The starting design was a 63-residue minibinder with two helices and a short tail, modelled against a bacterial NADPH-dependent FMN reductase.

Target sequence: MKSKKILVISSSPRRKGNSDAMCDEFVKGALDAGHSAEKIFLGDLKIGYCRGCETCSHLRKPCPQKDDAAKVISAMISSDAIVLATPAYFYTMSAQLKTLIDRCCGDYEKMSGKEFYFIITAADSERENMERVVSSLNGFLDCLDNPSLKGVIMGLGVWHAGEIKGSPADEPLMGGSFFCGERITATFAYV

Starting binder sequence: GLAMRMAGYLAAAQYVAQDILEDDELSPEQKQDLLEKLMERVMERLEALIKADKKGEFKDDGQ

Structure prediction before any mutation:
Amino acid sequence: MKSKKILVISSSPRRKGNSDAMCDEFVKGALDAGHSAEKIFLGDLKIGYCRGCETCSHLRKPCPQKDDAAKVISAMISSDAIVLATPAYFYTMSAQLKTLIDRCCGDYEKMSGKEFYFIITAADSERENMERVVSSLNGFLDCLDNPSLKGVIMGLGVWHAGEIKGSPADEPLMGGSFFCGERITATFAYV
Amino acid sequence: GLAMRMAGYLAAAQYVAQDILEDDELSPEQKQDLLEKLMERVMERLEALIKADKKGEFKDDGQ
């Protein structure tokens, strides 16, 4: 089995929140399998909005903004696989992730043939909200040459406290509700 | 919470399983062996996560 370099981009505004916790476990799973893996938490970085100056596209020169975007993009270019992790905000990805993506304008051609994985969390349980997030992320992949989307996992990170589901015949009263209070939907090729 | 951490590890396992299945340099027997070992690690991690949750290690909700 070939070892791969996997970059996990955590774009939640909160460390240790639902999205970031999923990222930590993804990294652990990749490391346990013998891959190299690194998480970048965007909330710790200074990444400014693209200013639309066209220096990278028109003049074919590096972006004049000297901030942390360059090192994240360099890590994306050097990785075999990129995990894009975002909470679902207003039916799309976080502002943090979109800001990074916009800064890829001068370098996206160097991201040919890369594998991608999406980790999406939502505050409510509506799967429709997550499907729109997947569509927006695929918009970025569609600009790349030969991207490969390897999977999507959707975590429904909200469950109302005090609601208890079901009879204990099928679910333990408190224990089952506690363990089943968060809803996870995954699209896997079955293992 | 517990469910989210389990989901994160399972997502990595799905990626790894797909990577194994797509590796043209592995024999069918090698693929089967690697997938069985992967499933053993998954079960061990899920058990560890359940145990940590019962000890209250995931009560920090990201405040």

The binder's first helix made most of the contacts, lying along the target helix that carries M22, E25, F26 and G29 and reaching strand residues such as Y117 and I153. Its second helix added contacts with target E25, K28 and D32. All structures and binding changes described here were computed, and none was measured in the lab. Each variant was compared with the template, the best design up to that point.

## Variant 1: A11I/D53G

A11I/D53G sharply reduced predicted binding, leaving no reliable pose. Binder A11 had fitted against target F26, Y117 and I153, where a branched isoleucine may lack room. D53 had no stable target contact, but glycine could have weakened the second helix, so the cause remained open.

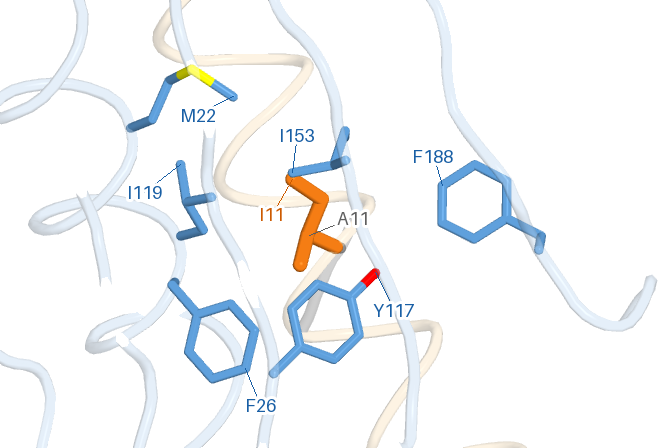
A11I near target F26, Y117 and I153, with the old side chain gray, the new one orange and target residues blue. Each close-up shows one of several predicted models, with close polar atoms joined by dashes; the description keeps to bonds found in a majority of the models.

## Variant 2: K54H

With K54H, predicted binding was essentially unchanged, and the template was kept. Neither lysine nor histidine at this second-helix position made lasting contact with the target.

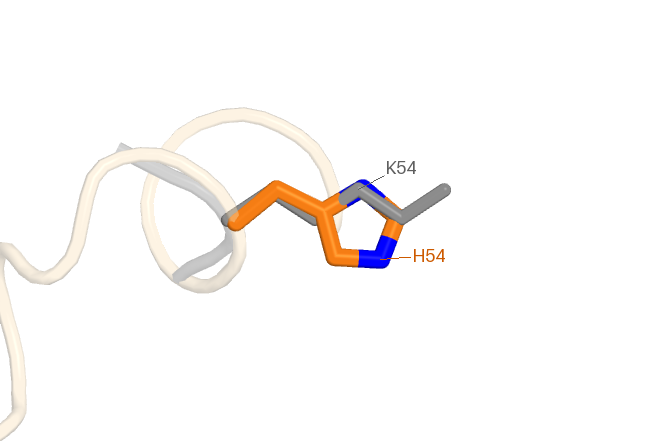
K54H, with no target residue close enough to be drawn.

## Variant 3: Q18N/L49P

The calculation strongly disfavored Q18N/L49P and could not place the binder with confidence. Binder Q18 had rested against target K150, and L49 against target E25. Asparagine shortens the reach of the first, while proline probably disrupted the helix around the second.

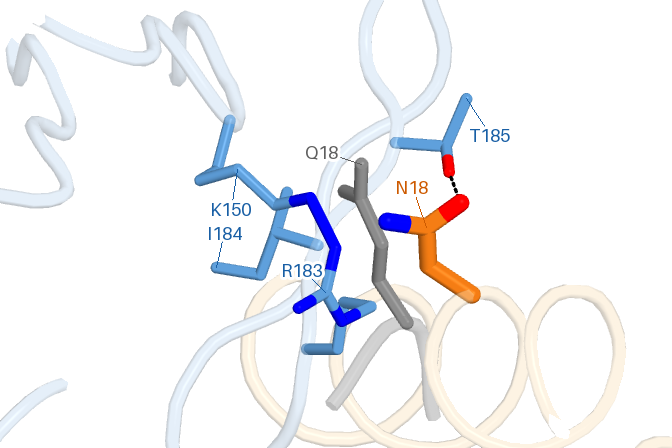
Q18N near target K150, R183, I184 and T185.

## Variant 4: Y9Q

Y9Q was far inferior by the score and gave no dependable pose. The binder's tyrosine had covered target K28 and G29 and hydrogen-bonded to D32. Glutamine can also form hydrogen bonds, but probably could not replace a flat ring lying over the surface that a glycine leaves open.

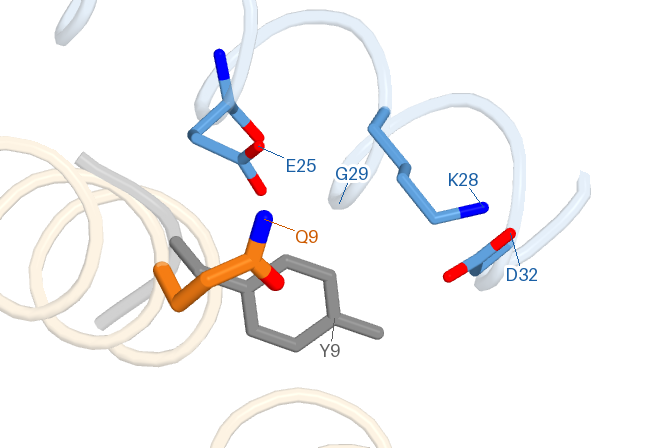
Y9Q beside target E25, K28, G29 and D32.

## Variant 5: M4Q

The modelled interface deteriorated severely with M4Q, and the pose became uncertain. Binder M4, near the start of the first helix, had nestled against target N18, M22 and G155. Glutamine is similar in length, which suggested that its polar amide was a poor substitute for a hydrophobic tip.

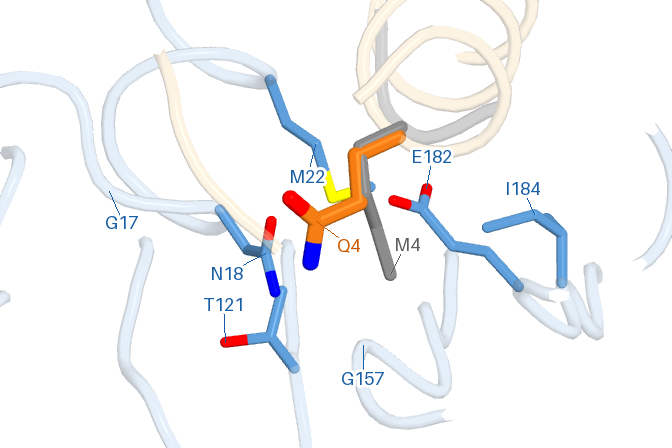
M4Q near target N18, M22 and T121.

## Variant 6: G8Y/Y15Q

Predicted binding fell steeply with G8Y/Y15Q, and no convincing complex emerged. Binder G8 had grazed target M22, E25 and F26, probably leaving little space for a ring. Y15 had contacted target I6, F26, A81, Y117 and K150 and hydrogen-bonded to E115. Crowding at one site or lost packing at the other could explain the result.

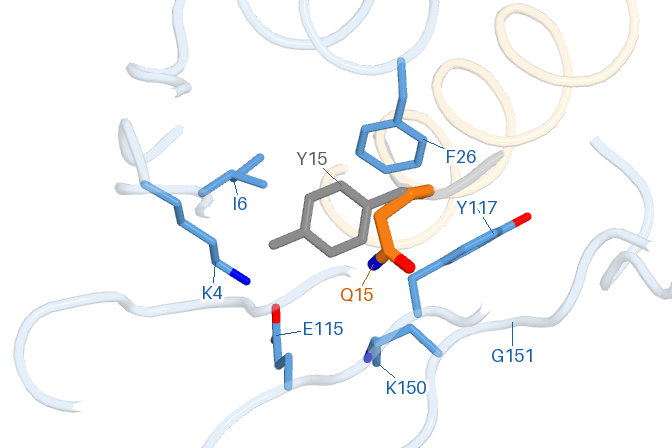
Y15Q among target I6, F26, E115, Y117 and K150.

## Variant 7: M4Y

M4Y improved predicted binding and became the template. The tyrosine kept methionine's contacts with target N18, M22 and G155 and added T121 and L156, while the pose shifted. Together with M4Q, this suggested that the site rewards a broad, largely nonpolar side chain.

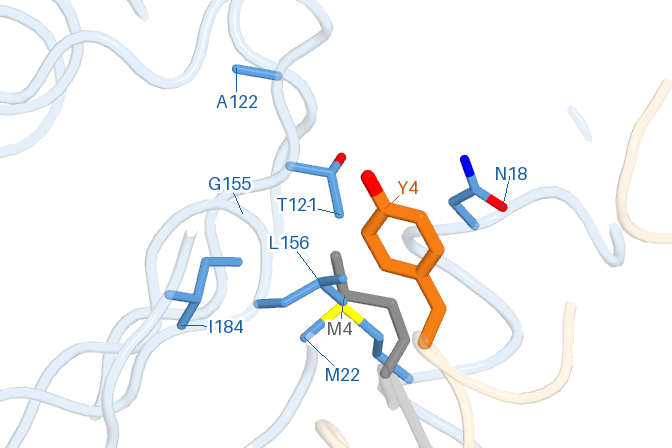
M4Y among target N18, M22, T121, G155 and L156.

## Variant 8: Y4A/G8Y

Y4A/G8Y was heavily disfavored by the calculation, with no trustworthy pose. Alanine removed the ring that had reached target T121 and L156, and tyrosine again occupied the close approach to M22, E25 and F26. Moving the ring one turn along the binder helix thus did not compensate, although G8Y was never tested alone.

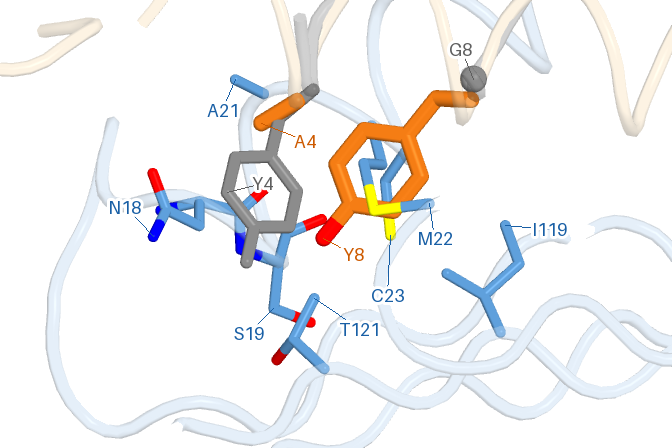
Y4A/G8Y near target N18, A21, M22 and T121.

## Variant 9: L21E

The score was about level for L21E, which was not retained. Binder L21, late in the first helix, had touched the target's terminal V191, whereas glutamate found no steady partner. That peripheral contact apparently contributed little.

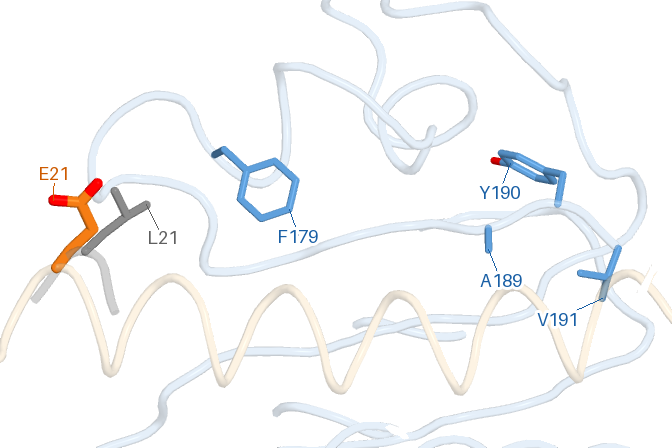
L21E near target A189, Y190 and V191.

## Variant 10: R5K/Q14M

With R5K/Q14M the modelled interface deteriorated markedly. At binder position 5, lysine kept the contact with target E25 but lost A21. Binder Q14 had hydrogen-bonded to target Y117 and leaned on Y117 and V158, while methionine only brushed Y117 and F188. Binder L10 also lost touch with target F178. The missing hydrogen bond was a plausible cause, though the pair could not establish it.

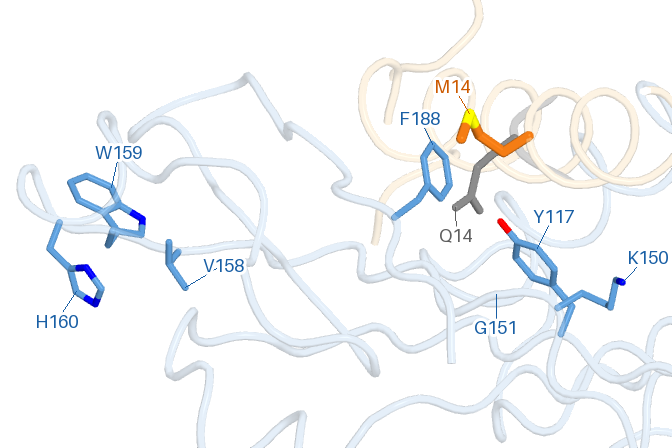
Q14M near target Y117, V158 and F188.

## Variant 11: R5L/R45T

R5L/R45T greatly reduced predicted binding and left the binder's placement in doubt. Both arginines had contacted target E25, R5 from the first helix and R45 through a salt bridge from the second. Removing both may have left this acidic residue covered but without a partner, outweighing any relief of repulsion between binder R45 and target K28.

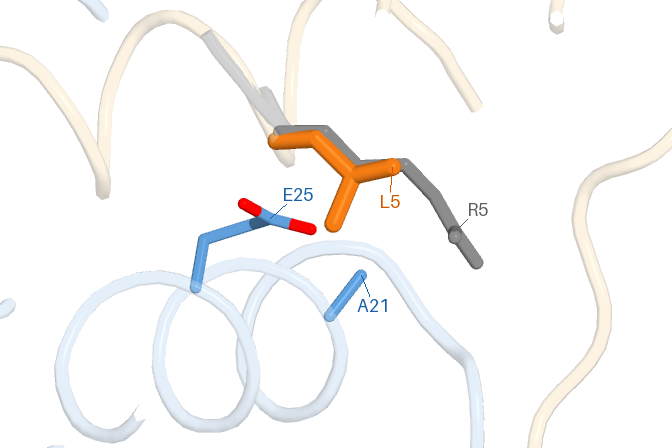
R5L beside target A21 and E25.

## Variant 12: Q14L

By the score, Q14L was much inferior, and no well-defined pose remained. Leucine cannot form binder Q14's hydrogen bond to target Y117. This single substitution showed that position 14 was sensitive and, along with the methionine variant, suggested that hydrophobic bulk could not replace the amide.

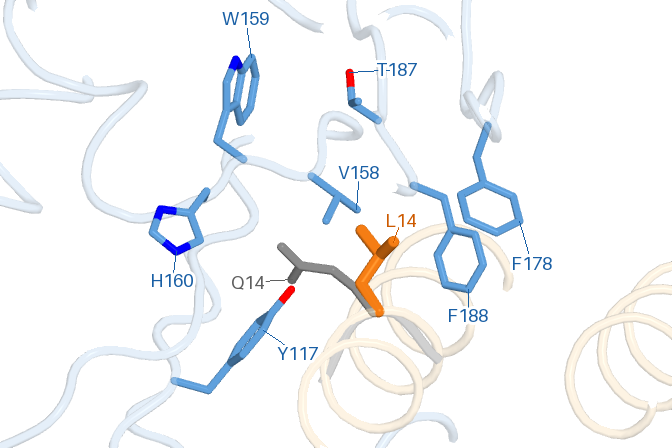
Q14L near target Y117, V158 and F188.

## Variant 13: R5E/R41K

R5E/R41K left predicted binding about where it was, so the template stayed. The pose shifted, with binder E5 contacting target E25 but no longer A21, and K41 touching target D32 as arginine had. The contacts did not explain why an acid was tolerated beside E25. A positive charge at position 5 was apparently dispensable with R45 still present.

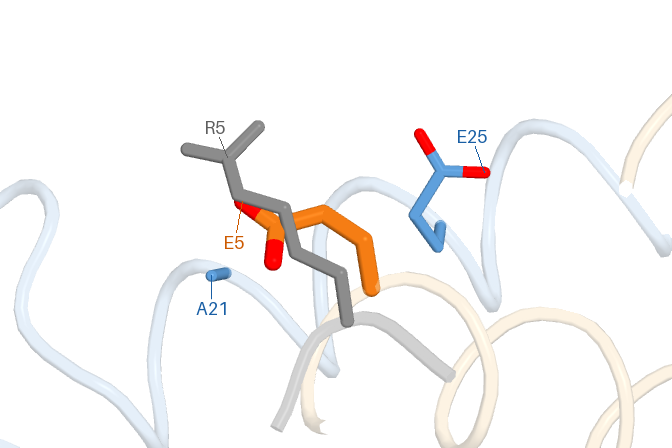
R5E beside target A21 and E25.

## Variant 14: R41K/D61K

The calculation was indifferent to R41K/D61K, and neither substitution was kept. Binder K41 stayed against target D32 and added a hydrogen bond to its backbone, and binder L10 gained contact with target F188. In the tail, K61 lost aspartate's faint contact with target K16. These changes may have been minor or may have cancelled out.

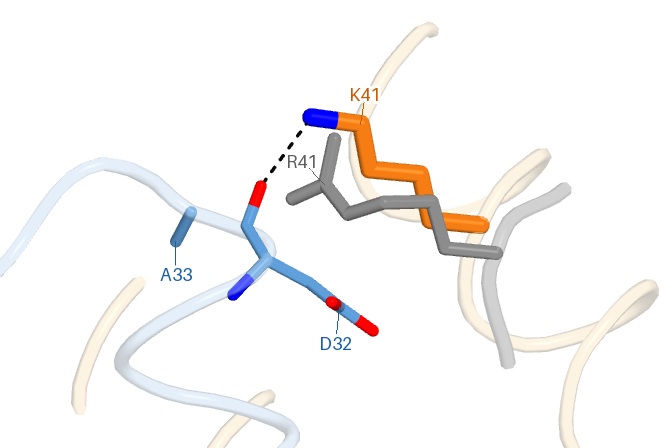
R41K beside target D32 and A33.

## Variant 15: D19S/G62P

D19S/G62P was superior by the score, and both substitutions entered the template. Binder D19 had formed a salt bridge with target K4 but sat close to the like-charged E115. Serine gave up both interactions, only skimming K4. In the tail, P62 settled against target K16, where glycine had had no stable contact. Relieved repulsion, a stiffer tail with a new contact, or both could account for the gain.

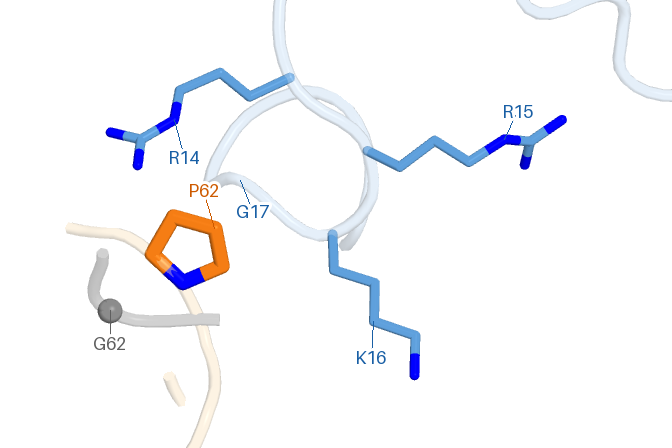
G62P beside target R14, R15, K16 and G17.

## Variant 16: Y9I/D61E

Y9I/D61E caused a large drop in predicted binding, with no credible pose. Binder D61 had only grazed target K16, and glutamate preserved its charge, so Y9I was the likelier cause. Isoleucine offers neither a flat ring over target K28 and G29 nor a hydrogen bond to D32. As with Y9Q, keeping only part of tyrosine's chemistry seemed insufficient.

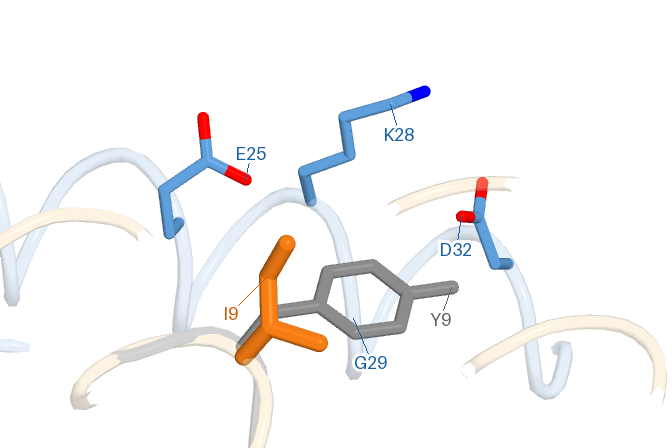
Y9I beside target E25, K28, G29 and D32.

## Variant 17: A12P/E22F

The modelled interface deteriorated drastically with A12P/E22F, and the pose was unresolved. Binder A12 had sat against target F26 and G29, where proline would probably distort the main contact helix. Phenylalanine removed binder E22's salt bridge with target K150, along with its unfavorable closeness to E115. The two effects could not be separated.

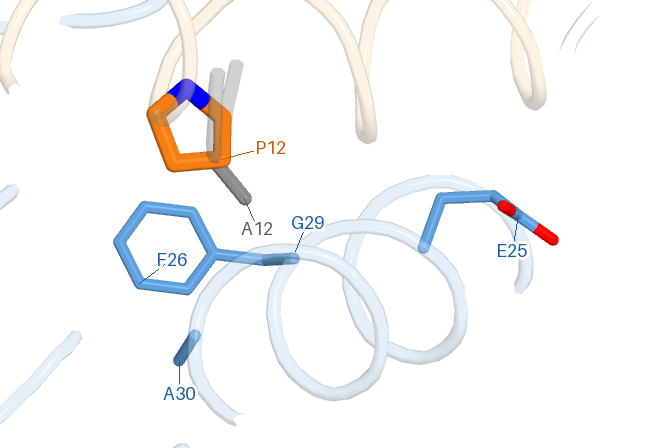
A12P beside target E25, F26, G29 and A30.

## Variant 18: A3L/D61E

The calculation favored A3L/D61E, and both substitutions were carried forward. Binder A3 had made only glancing contact with target I184, whereas the longer leucine met the aromatic W159. E61 lightly touched target K16 and A21, and binder R5 gained a salt bridge with target E25. The new hydrophobic contact was an appealing explanation, but neither substitution was tested alone.

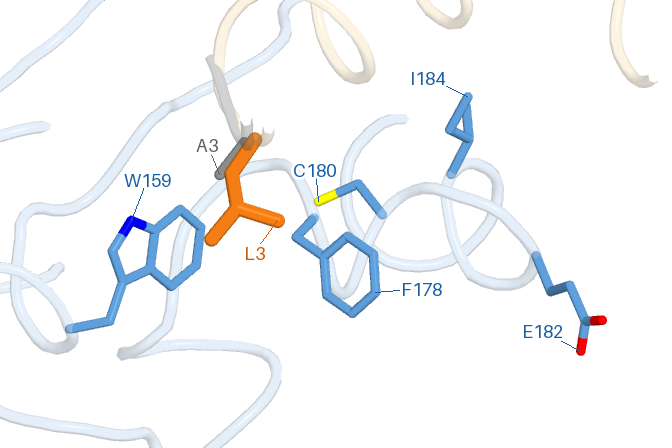
A3L near target W159, F178 and I184.

## The resulting design

The best design combined A3L/M4Y/D19S/D61E/G62P. It was far superior to the start by the score, and its interface was predicted with confidence.

Final binder sequence: GLLYRMAGYLAAAQYVAQSILEDDELSPEQKQDLLEKLMERVMERLEALIKADKKGEFKDEPQ

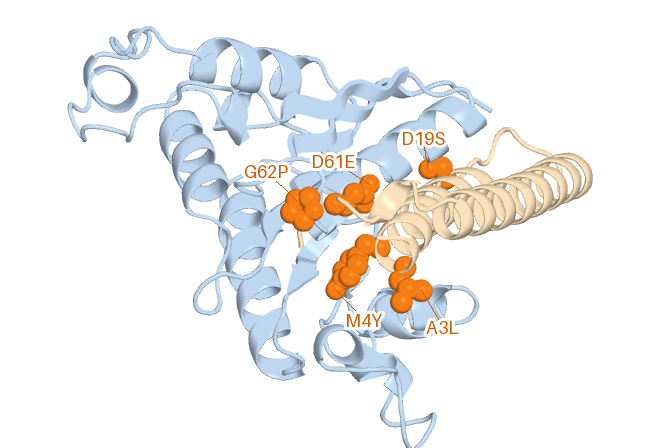
The final complex, with the target pale blue, the binder pale orange and side chains that differ from the start as orange spheres.

The predictions favored an intact first helix with large side chains near its beginning. Binder Y4, the only isolated gain, reached target M22, T121 and W159 and hydrogen-bonded to the backbone of L156, while L3 also met W159. Single substitutions supported tyrosine at position 9, over target K28, G29 and D32, and glutamine at 14, bonded to target Y117. Paired substitutions suggested, less firmly, keeping small residues at 8, 11 and 12 facing target F26, and tyrosine at 15 to contact I6, F26 and E115.

Around this core, the favored design kept salt bridges from binder R45 to target E25 and from binder E22 to target K150, a neutral residue at 19, and proline in the tail against target K16. Binder positions 21, 41, 54 and 61 tolerated the changes tried. The calculations argued against glutamine at 4 or 9 and purely hydrophobic residues at 14 and, more tentatively, against bulk near target F26, removing both arginines at target E25, or proline within either helix.